# Substitutions in a minibinder against a bacterial CaMKII association-domain protein

The target was a bacterial protein containing a calcium/calmodulin-dependent protein kinase II (CaMKII) association domain.

Target sequence: MKLIASALLSGCAIVAGCTSPAGAPQGAPTACKSSNEQEIAALFERWNQALQTGDPHQVVANYAERSILLPTVSNKPRLTPAEKEDYFQHFMEQRPAGRIDLRFIELGCNAAVDAGLYTFTYAKTGDVVHARYTFTYRWDGSRWLITSHHSSAMPEQ

Starting minibinder, 64 residues: QDQYASASIRKIFRRYMREKAPGVDTNSPRFDRLFRQFIRFLQDNGGHLGPKEFDEFLAEVARQ

Predicted complex (target, then binder):
């Protein structure tokens, strides 16, 4: 009858997985942003609401820094933010409001196309213009931005 | 042929002509020629549809 010799050997052989350095490279390719057609369709409404502000800076904020506007009637492409601001300053004088008549959306990796038919009503005159459009978009990590915007009159024979 | 976009611009032009140049018959060849000239004028002058652009167009035509 006699129990117990306690020998406390504190052996900490922790093979702690030392955490990788907190500076592990952030360079892995970014996966494609999860998106859907309704998300892309809403970008027209964002653009159209910007028109209603009367401020061309608000409209051009929807465009990527490197982007192209091809207006319906003008022969001149608008490439710079200033050129687009000048265009929209004049375009907004008659208070246009747009409506989509036909929409076709194609999704890609961090990219989208929205193409179709739209109608502008000019609030000052009640005049109506029908046209064809293409918007192309890129995801920049936080927003969808317009990379190209083509608007054309429907053909006439 | 899709006539809605061109027809919509032509409808706007017809209204401007009735308001500001009522002596031109909107069913005449002269009206058609003026419409084509107006489209070219817009193309060369920023591409904006409005009463100001139409007044500038009429002034241009009057100088010819």
């Amino acid at each position: 009858m006699k129990l117990i010799a306690s020998a406390l050997l504190s052996g900490c052989a922790i093979v702690a997985g030392c955490t990788s350095p907190a500076g592990a490279p952030q360079g892995a390719p970014t996966a494609c942003k999860s998106s859907n057609e309704q998300e892309i369709a809403a970008l027209f409404e964002r653009w159209n609401q910007a028109l209603q502000t009367g401020d061309p800076h608000q409209v051009v904020a929807n465009y990527a820094e490197r982007s192209i506007l091809l207006p319906t009637v003008s022969n001149k492409p608008r490439l710079t933010p200033a050129e687009k601001e000048d265009y929209f300053q004049h375009f907004m004088e008659q208070r246009p409001a747009g409506r989509i008549d036909l929409r076709f959306i194609e999704l890609g990796c961090n990219a989208a196309v929205d193409a179709g038919l739209y109608t502008f009503t000019y609030a000052k005159t009640g005049d109506v213009v029908h046209a064809r459009y293409t918007f192309t978009y890129r995801w920049d990590g936080s927003r969808w931005l317009i990379t190209s915007h083509h608007s054309s009159a429907m053909p006439e024979q | 042929q899709d006539q809605y976009a061109s027809a919509s611009i032509r409808k706007i032009f017809r209204r401007y002509m009735r308001e500001k140049a009522p002596g031109v018959d909107t069913n005449s060849p002269r009206f058609d020629r003026l419409f084509r000239q107006f489209i070219r004028f817009l193309q060369d002058n920023g591409g904006h549809l409005g009463p100001k652009e139409f007044d500038e167009f009429l002034a241009e035509v009057a100088r010819q």

The site on the target comprised helix residues Y87, H90, F91, E93 and Q94; strand residues D101, L117, T119, Y122, D127, V128, V129, H130 and A153; and loop residues V73, S74, N75, R78, T125 and M154 through Q157.

All structures and outcomes here were computed from models of the interface, and none was measured. Each candidate was built on and compared with the reference, the best design up to that point. Substitutions always refer to the binder.

## 1. S6G + Y16F + Q43E

S6 sat in the N-terminal loop, Y16 in helix 1 and Q43 in helix 2. The starting design could not be placed reliably on the target, so their contacts were unknown. Predicted binding was weaker. The candidate's placement was also uncertain, leaving no structural explanation.

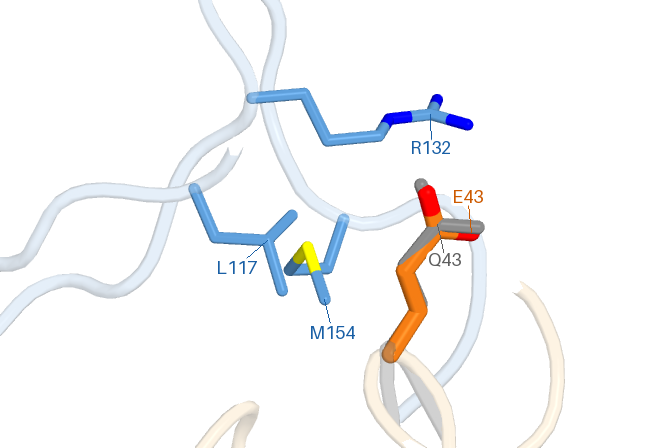
Q43E near target L117, R132 and M154, with the old binder overlaid on the new pose, the old side chain in gray, the new one in orange and target residues in blue. Only one of the repeated predictions is pictured each time, with dashes for its possible hydrogen bonds; the text counts only contacts that most of the models share.

## 2. A5S + R15Y + Y16I

Loop residue A5 gained a hydroxyl, while in helix 1, R15 lost its charge and Y16 its ring. None had established target partners. The combination was predicted to weaken binding. Neither design docked convincingly, so the cause remained open.

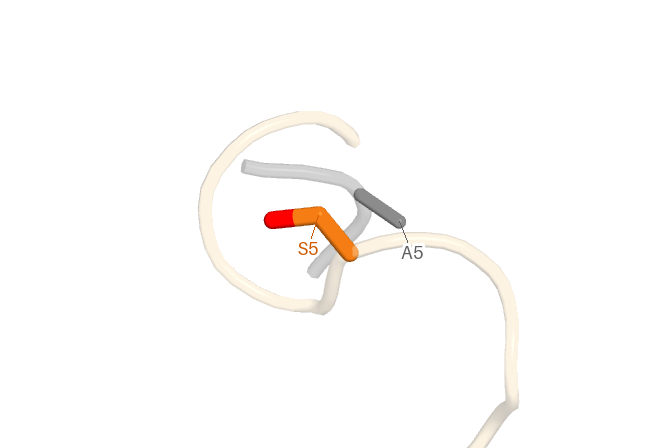
A5S, with the old binder overlaid on the new pose and no target residue near enough to draw.

## 3. Q3N + Q37P + H48F

Q3 and H48 lay in loops and Q37 in helix 2, all without assignable contacts. The candidate had weaker predicted binding and still no dependable pose. Proline tends to disrupt helices, but its effect was not separated from the others.

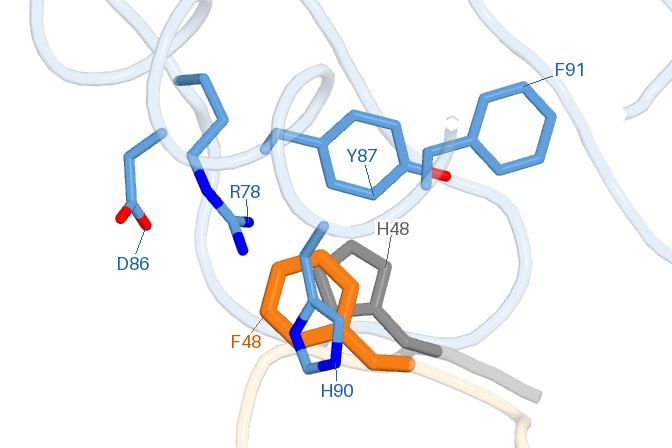
H48F with target R78, D86, Y87, H90 and F91.

## 4. D2E + Y4N + Q43L

This candidate lengthened D2 and removed the ring of Y4, both in the N-terminal loop, and made helix 2 position 43 nonpolar. What the old residues touched was unknown. Binding was predicted to weaken, and the pose stayed too uncertain to say why.

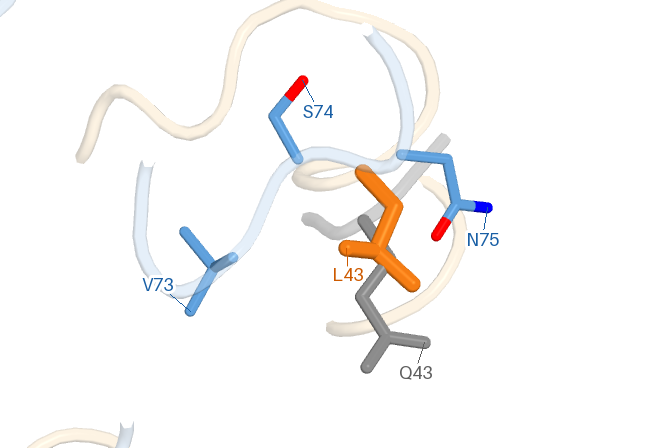
Q43L with target V73, S74 and N75.

## 5. S6D + H48Y + P51L

Loop residues S6 and H48 were replaced along with P51 in helix 3, again without known partners. Predicted binding came out weaker. With no trustworthy complex to explain the result, the starting design remained the reference.

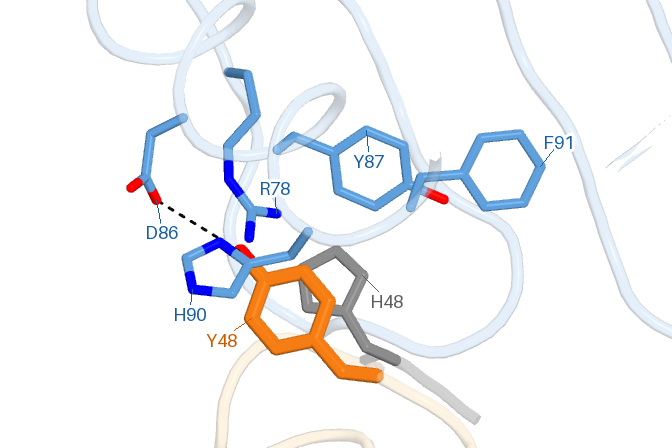
H48Y with target R78, D86, Y87, H90 and F91.

## 6. A7P

A7 lay in the loop leading into helix 1 and had no defined contacts. This single substitution was predicted to strengthen binding, and the candidate became the reference.

The binder now had a credible pose, with P7 resting against target E156. Proline restricts the backbone, so it may have held the loop in a shape suited to the site while also providing a small contact surface.

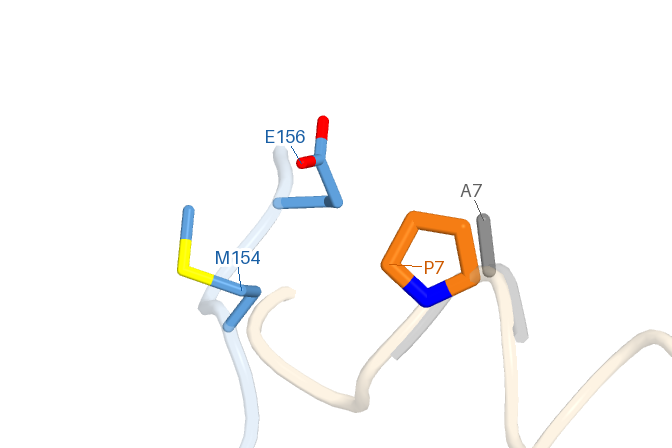
A7P with target M154 and E156.

## 7. I9L + R10K + V24F

In helix 1, I9 only grazed target V73 and A153. Neither its neighbor R10 nor loop residue V24 touched the target consistently. Predicted binding was much stronger, and all three substitutions were carried forward.

L9 nestled against target V129 and A153, and both L9 and K10 formed backbone hydrogen bonds with target E156. F24 made no lasting contact. Elsewhere, binder Y4 gained packing with target L117, and binder Y16 both packed against and hydrogen-bonded to target D127. Leucine branches farther from the backbone than isoleucine and may have fitted the nonpolar patch better, although its share of the gain was not isolated.

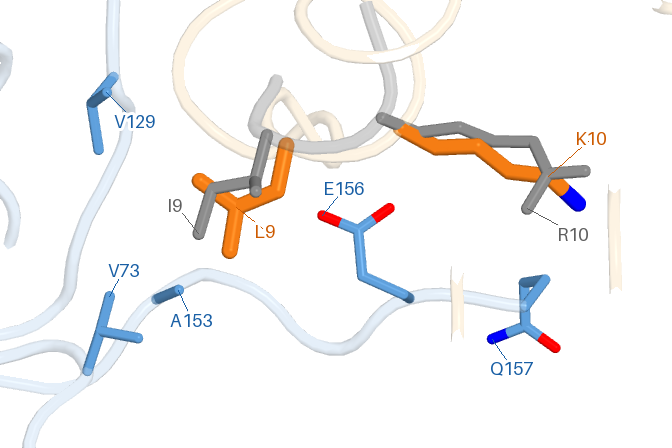
I9L and R10K with target V73, V129, A153, E156 and Q157.

## 8. F38Y + A59E

F38 in helix 2 and A59 in helix 3 had no persistent target contacts. Predicted binding was essentially unchanged, and the reference was retained.

Neither new residue engaged the target. Binder S8, L9 and Y16 lost their packing with target H130, V129 and D127, respectively, so these contacts could evidently shift without an obvious net cost.

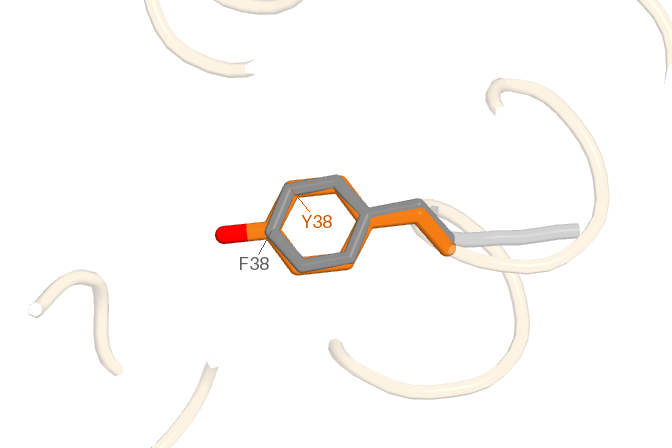
F38Y, with no target residue near enough to draw.

## 9. Q3E + Y16L + N27D

Loop residue Q3 brushed target H130, while N27, in another loop, had no regular partner. Y16 in helix 1 lay against target D127 and hydrogen-bonded to it. Together, the substitutions were predicted to weaken binding sharply.

The candidate could no longer be placed reliably. Leucine has no hydroxyl to offer an aspartate, making Y16L a plausible cause, though the two added negative charges could also have contributed.

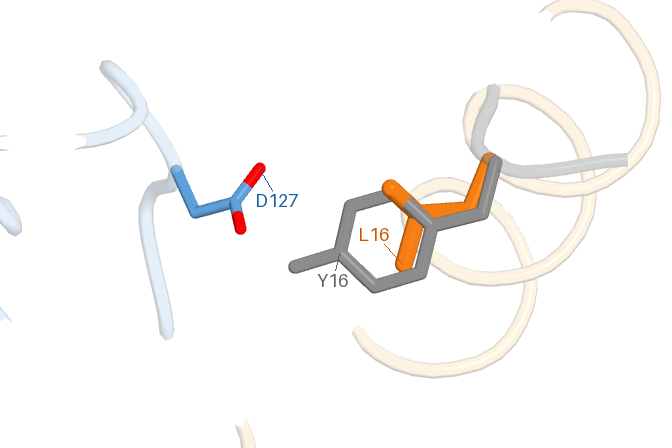
Y16L beside target D127, with the variant overlaid on the earlier design's pose.

## 10. D2E + Q3E + F38Y

Of these residues, only loop residue Q3 reached the target, lightly touching H130. D2 beside it and F38 in helix 2 had no stable contacts. Predicted binding was stronger, making this the new reference.

E3 formed a backbone hydrogen bond with target H130, which may have secured the N-terminal loop. E2 and Y38 stayed out of the interface, and binder Y16 lost its packing with target D127. No single substitution could be credited, but the tolerance of Q3E here pointed suspicion in candidate 9 toward Y16L or N27D.

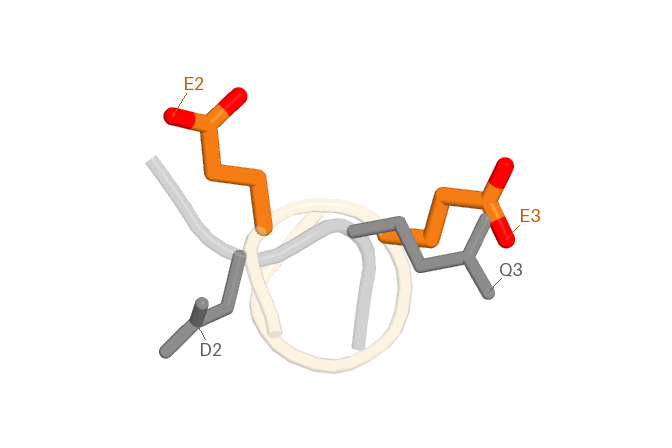
Q3E and D2E, with no target residue near enough to draw.

## 11. H48I + P51Q + E53K

Loop residue H48 lay against the target's aromatic Y87, H90 and F91. In helix 3, P51 contacted target T125, and E53 sat close to the like-charged target E93. The candidate's predicted binding was far weaker.

No reliable pose remained. E53K might have been expected to relieve repulsion, but any benefit was apparently outweighed. Losing the flat histidine ring or the rigid proline could have unsettled this end of the interface.

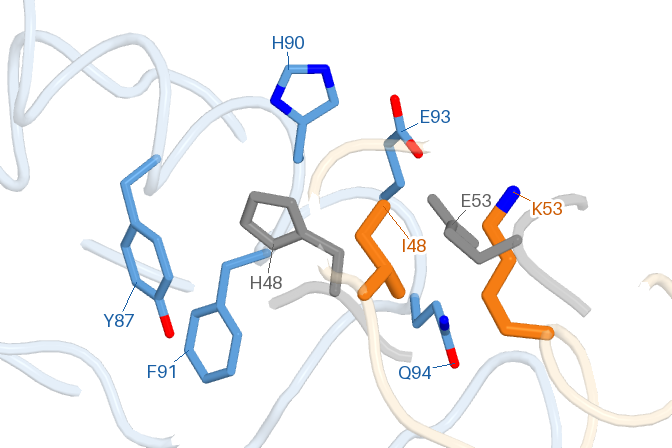
H48I and E53K with target Y87, H90, F91, E93 and Q94.

## 12. D25N

Loop residue D25, which had no consistent target partner, was exchanged for its neutral amide counterpart. Predicted binding stayed about the same, and the substitution was not kept. N25 also remained clear of the target, suggesting that this charge mattered little to the interface.

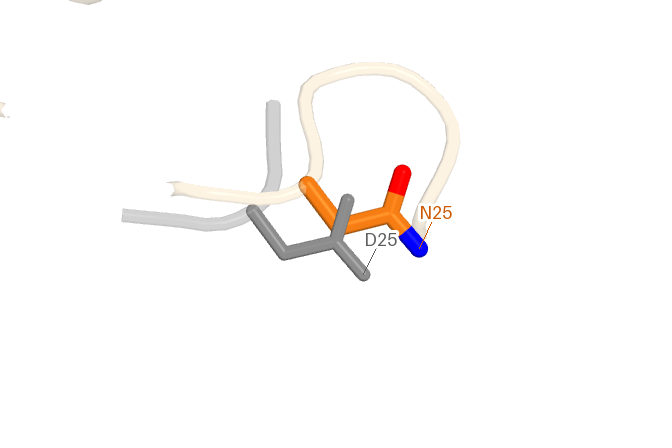
D25N, with no target residue near enough to draw.

## 13. Y4H + L9F + L42Y

Loop residue Y4 rested on target D101 and L117. L9 in helix 1 contacted target A153 and had a backbone hydrogen bond with E156, while L42 in helix 2 leaned on target V73. A large weakening of binding was predicted.

The model lost its well-defined pose. Aromatic rings may have been too bulky for the spaces the leucines occupied, and histidine offered less nonpolar surface than tyrosine. These effects could not be separated.

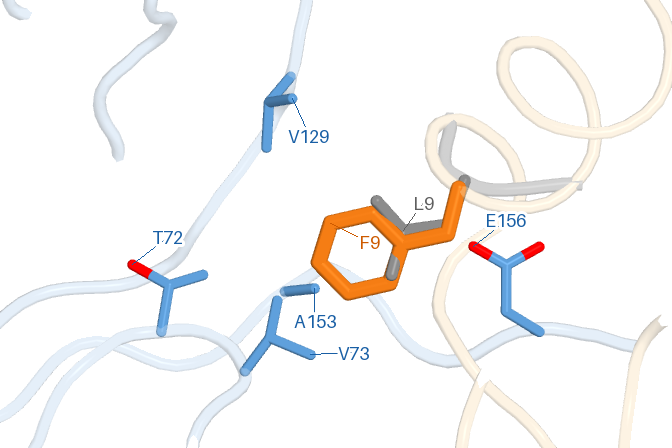
L9F with target T72, V73, V129, A153 and E156, with the variant overlaid on the earlier design's pose.

## 14. L9I + Q43R + H48F

L9 in helix 1 engaged target A153 and E156. Q43 in helix 2 packed against target V73 and N75, with a hydrogen bond between its backbone and that of N75. Loop residue H48 met target Y87, H90 and F91. Predicted binding was much weaker.

I9 kept the backbone hydrogen bond but packed against E156 instead of A153. R43 held on to N75 but lost V73. F48 preserved the aromatic contacts, while binder P51 lost target T125. Poorer nonpolar packing was a likely cause, and the behavior of isoleucine at position 9 agreed with candidate 7.

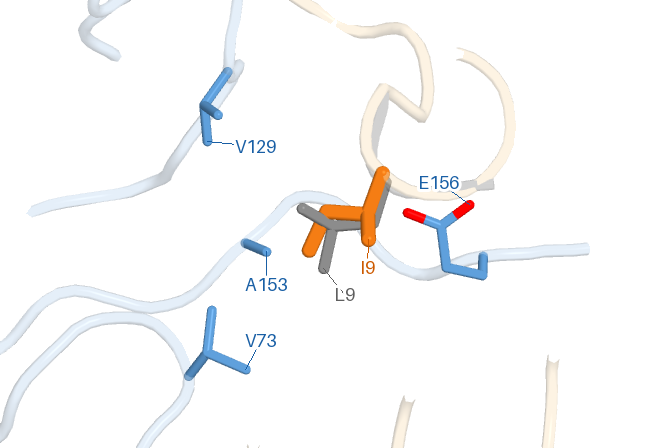
L9I with target V73, V129, A153 and E156.

## 15. A21F + L49I

Both positions lay in loops: A21 had no sustained target contact, and L49 sat against target Y122. The pair was predicted to strengthen binding and was adopted into the reference.

F21 did not engage the target, and I49 only skimmed target V73, Q94, Y122, D127 and V129. Binder Y16 regained its packing with target D127. The direct contacts did not readily explain the gain, which may have come from a subtle repositioning of the binder.

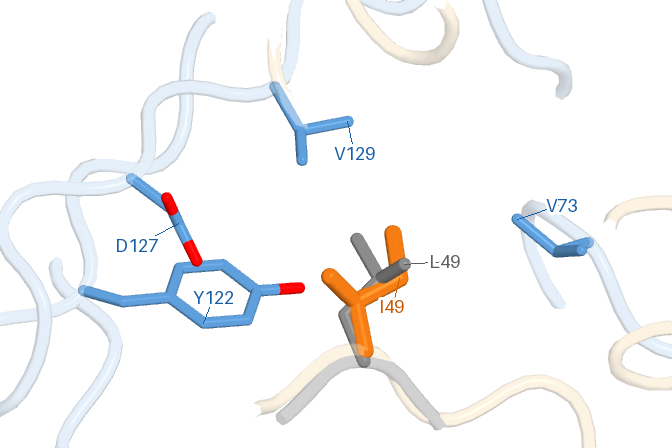
L49I with target V73, Y122, D127 and V129.

## 16. Y4L + A5I + F35Y

In the N-terminal loop, Y4 covered target D101 and L117, and A5 just reached target M154. F35 in helix 2 lay against target E156. Binding was predicted to be substantially weaker.

Y35 added a hydrogen bond to E156, and I5 still only grazed M154. L4 kept D101 but lost L117. Binder S8 lost its packing with target H130, and binder L9 with target V129 and A153. The new hydrogen bond apparently could not offset this loosening, although the substitution responsible was not identified.

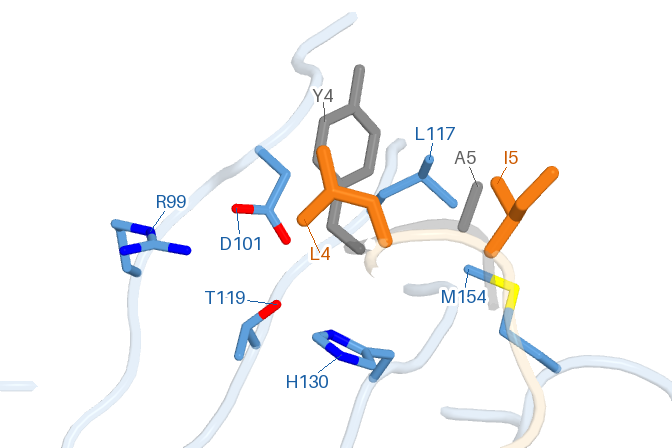
Y4L and A5I with target R99, D101, L117, T119, H130 and M154.

## 17. L9N

L9 in helix 1 packed against target V129, A153 and E156, and had a backbone hydrogen bond with E156. Replacing it with asparagine made predicted binding far weaker.

The binder no longer had a dependable placement. Asparagine is branched like leucine, but its polar amide would probably be poorly satisfied against valine and alanine. This single substitution gave the most direct evidence that position 9 mattered.

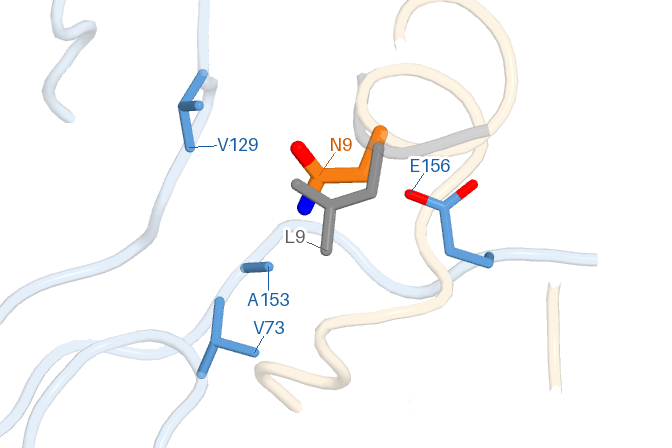
L9N with target V73, V129, A153 and E156, with the variant overlaid on the earlier design's pose.

## What the predictions favor

The best design was candidate 15, carrying D2E, Q3E, A7P, I9L, R10K, A21F, V24F, F38Y and L49I. It had a confidently modelled interface and much stronger predicted binding than the start.

Final sequence: QEEYASPSLKKIFRRYMREKFPGFDTNSPRFDRLFRQYIRFLQDNGGHIGPKEFDEFLAEVARQ

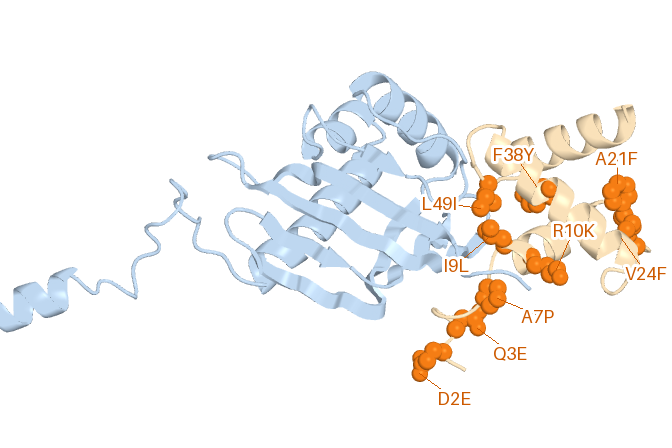
The whole final complex, with the target in pale blue, the binder in pale orange and side chains that differ from the start as orange spheres.

The predictions most clearly favored binder P7 against target P155 and E156, and binder L9 against target V129 and A153. Each position was probed by a single substitution. Backbone hydrogen bonds tied binder L9 and K10 to target E156, and binder E3 and S8 to target H130.

Support for other positions came from combined substitutions or modelled contacts alone. These favored a large aromatic at binder position 4 over target D101 and L117, and hydrogen-bond donors around target D127, where binder Y16 supplied a hydroxyl and R15 a salt bridge. Binder L42 and Q43 covered target V73, while Q43 and D44 hydrogen-bonded to target N75. A ring at binder position 48 suited target Y87, H90 and F91. Binder P51 met target T125, and binder K52 paired with target E93, though binder E53 remained a possible source of repulsion.

The predictions argued most directly against a polar residue such as asparagine at position 9. More tentatively, they disfavored isoleucine or phenylalanine there, replacing the tyrosine at 4 or 16, and trading nonpolar packing for an extra hydrogen bond.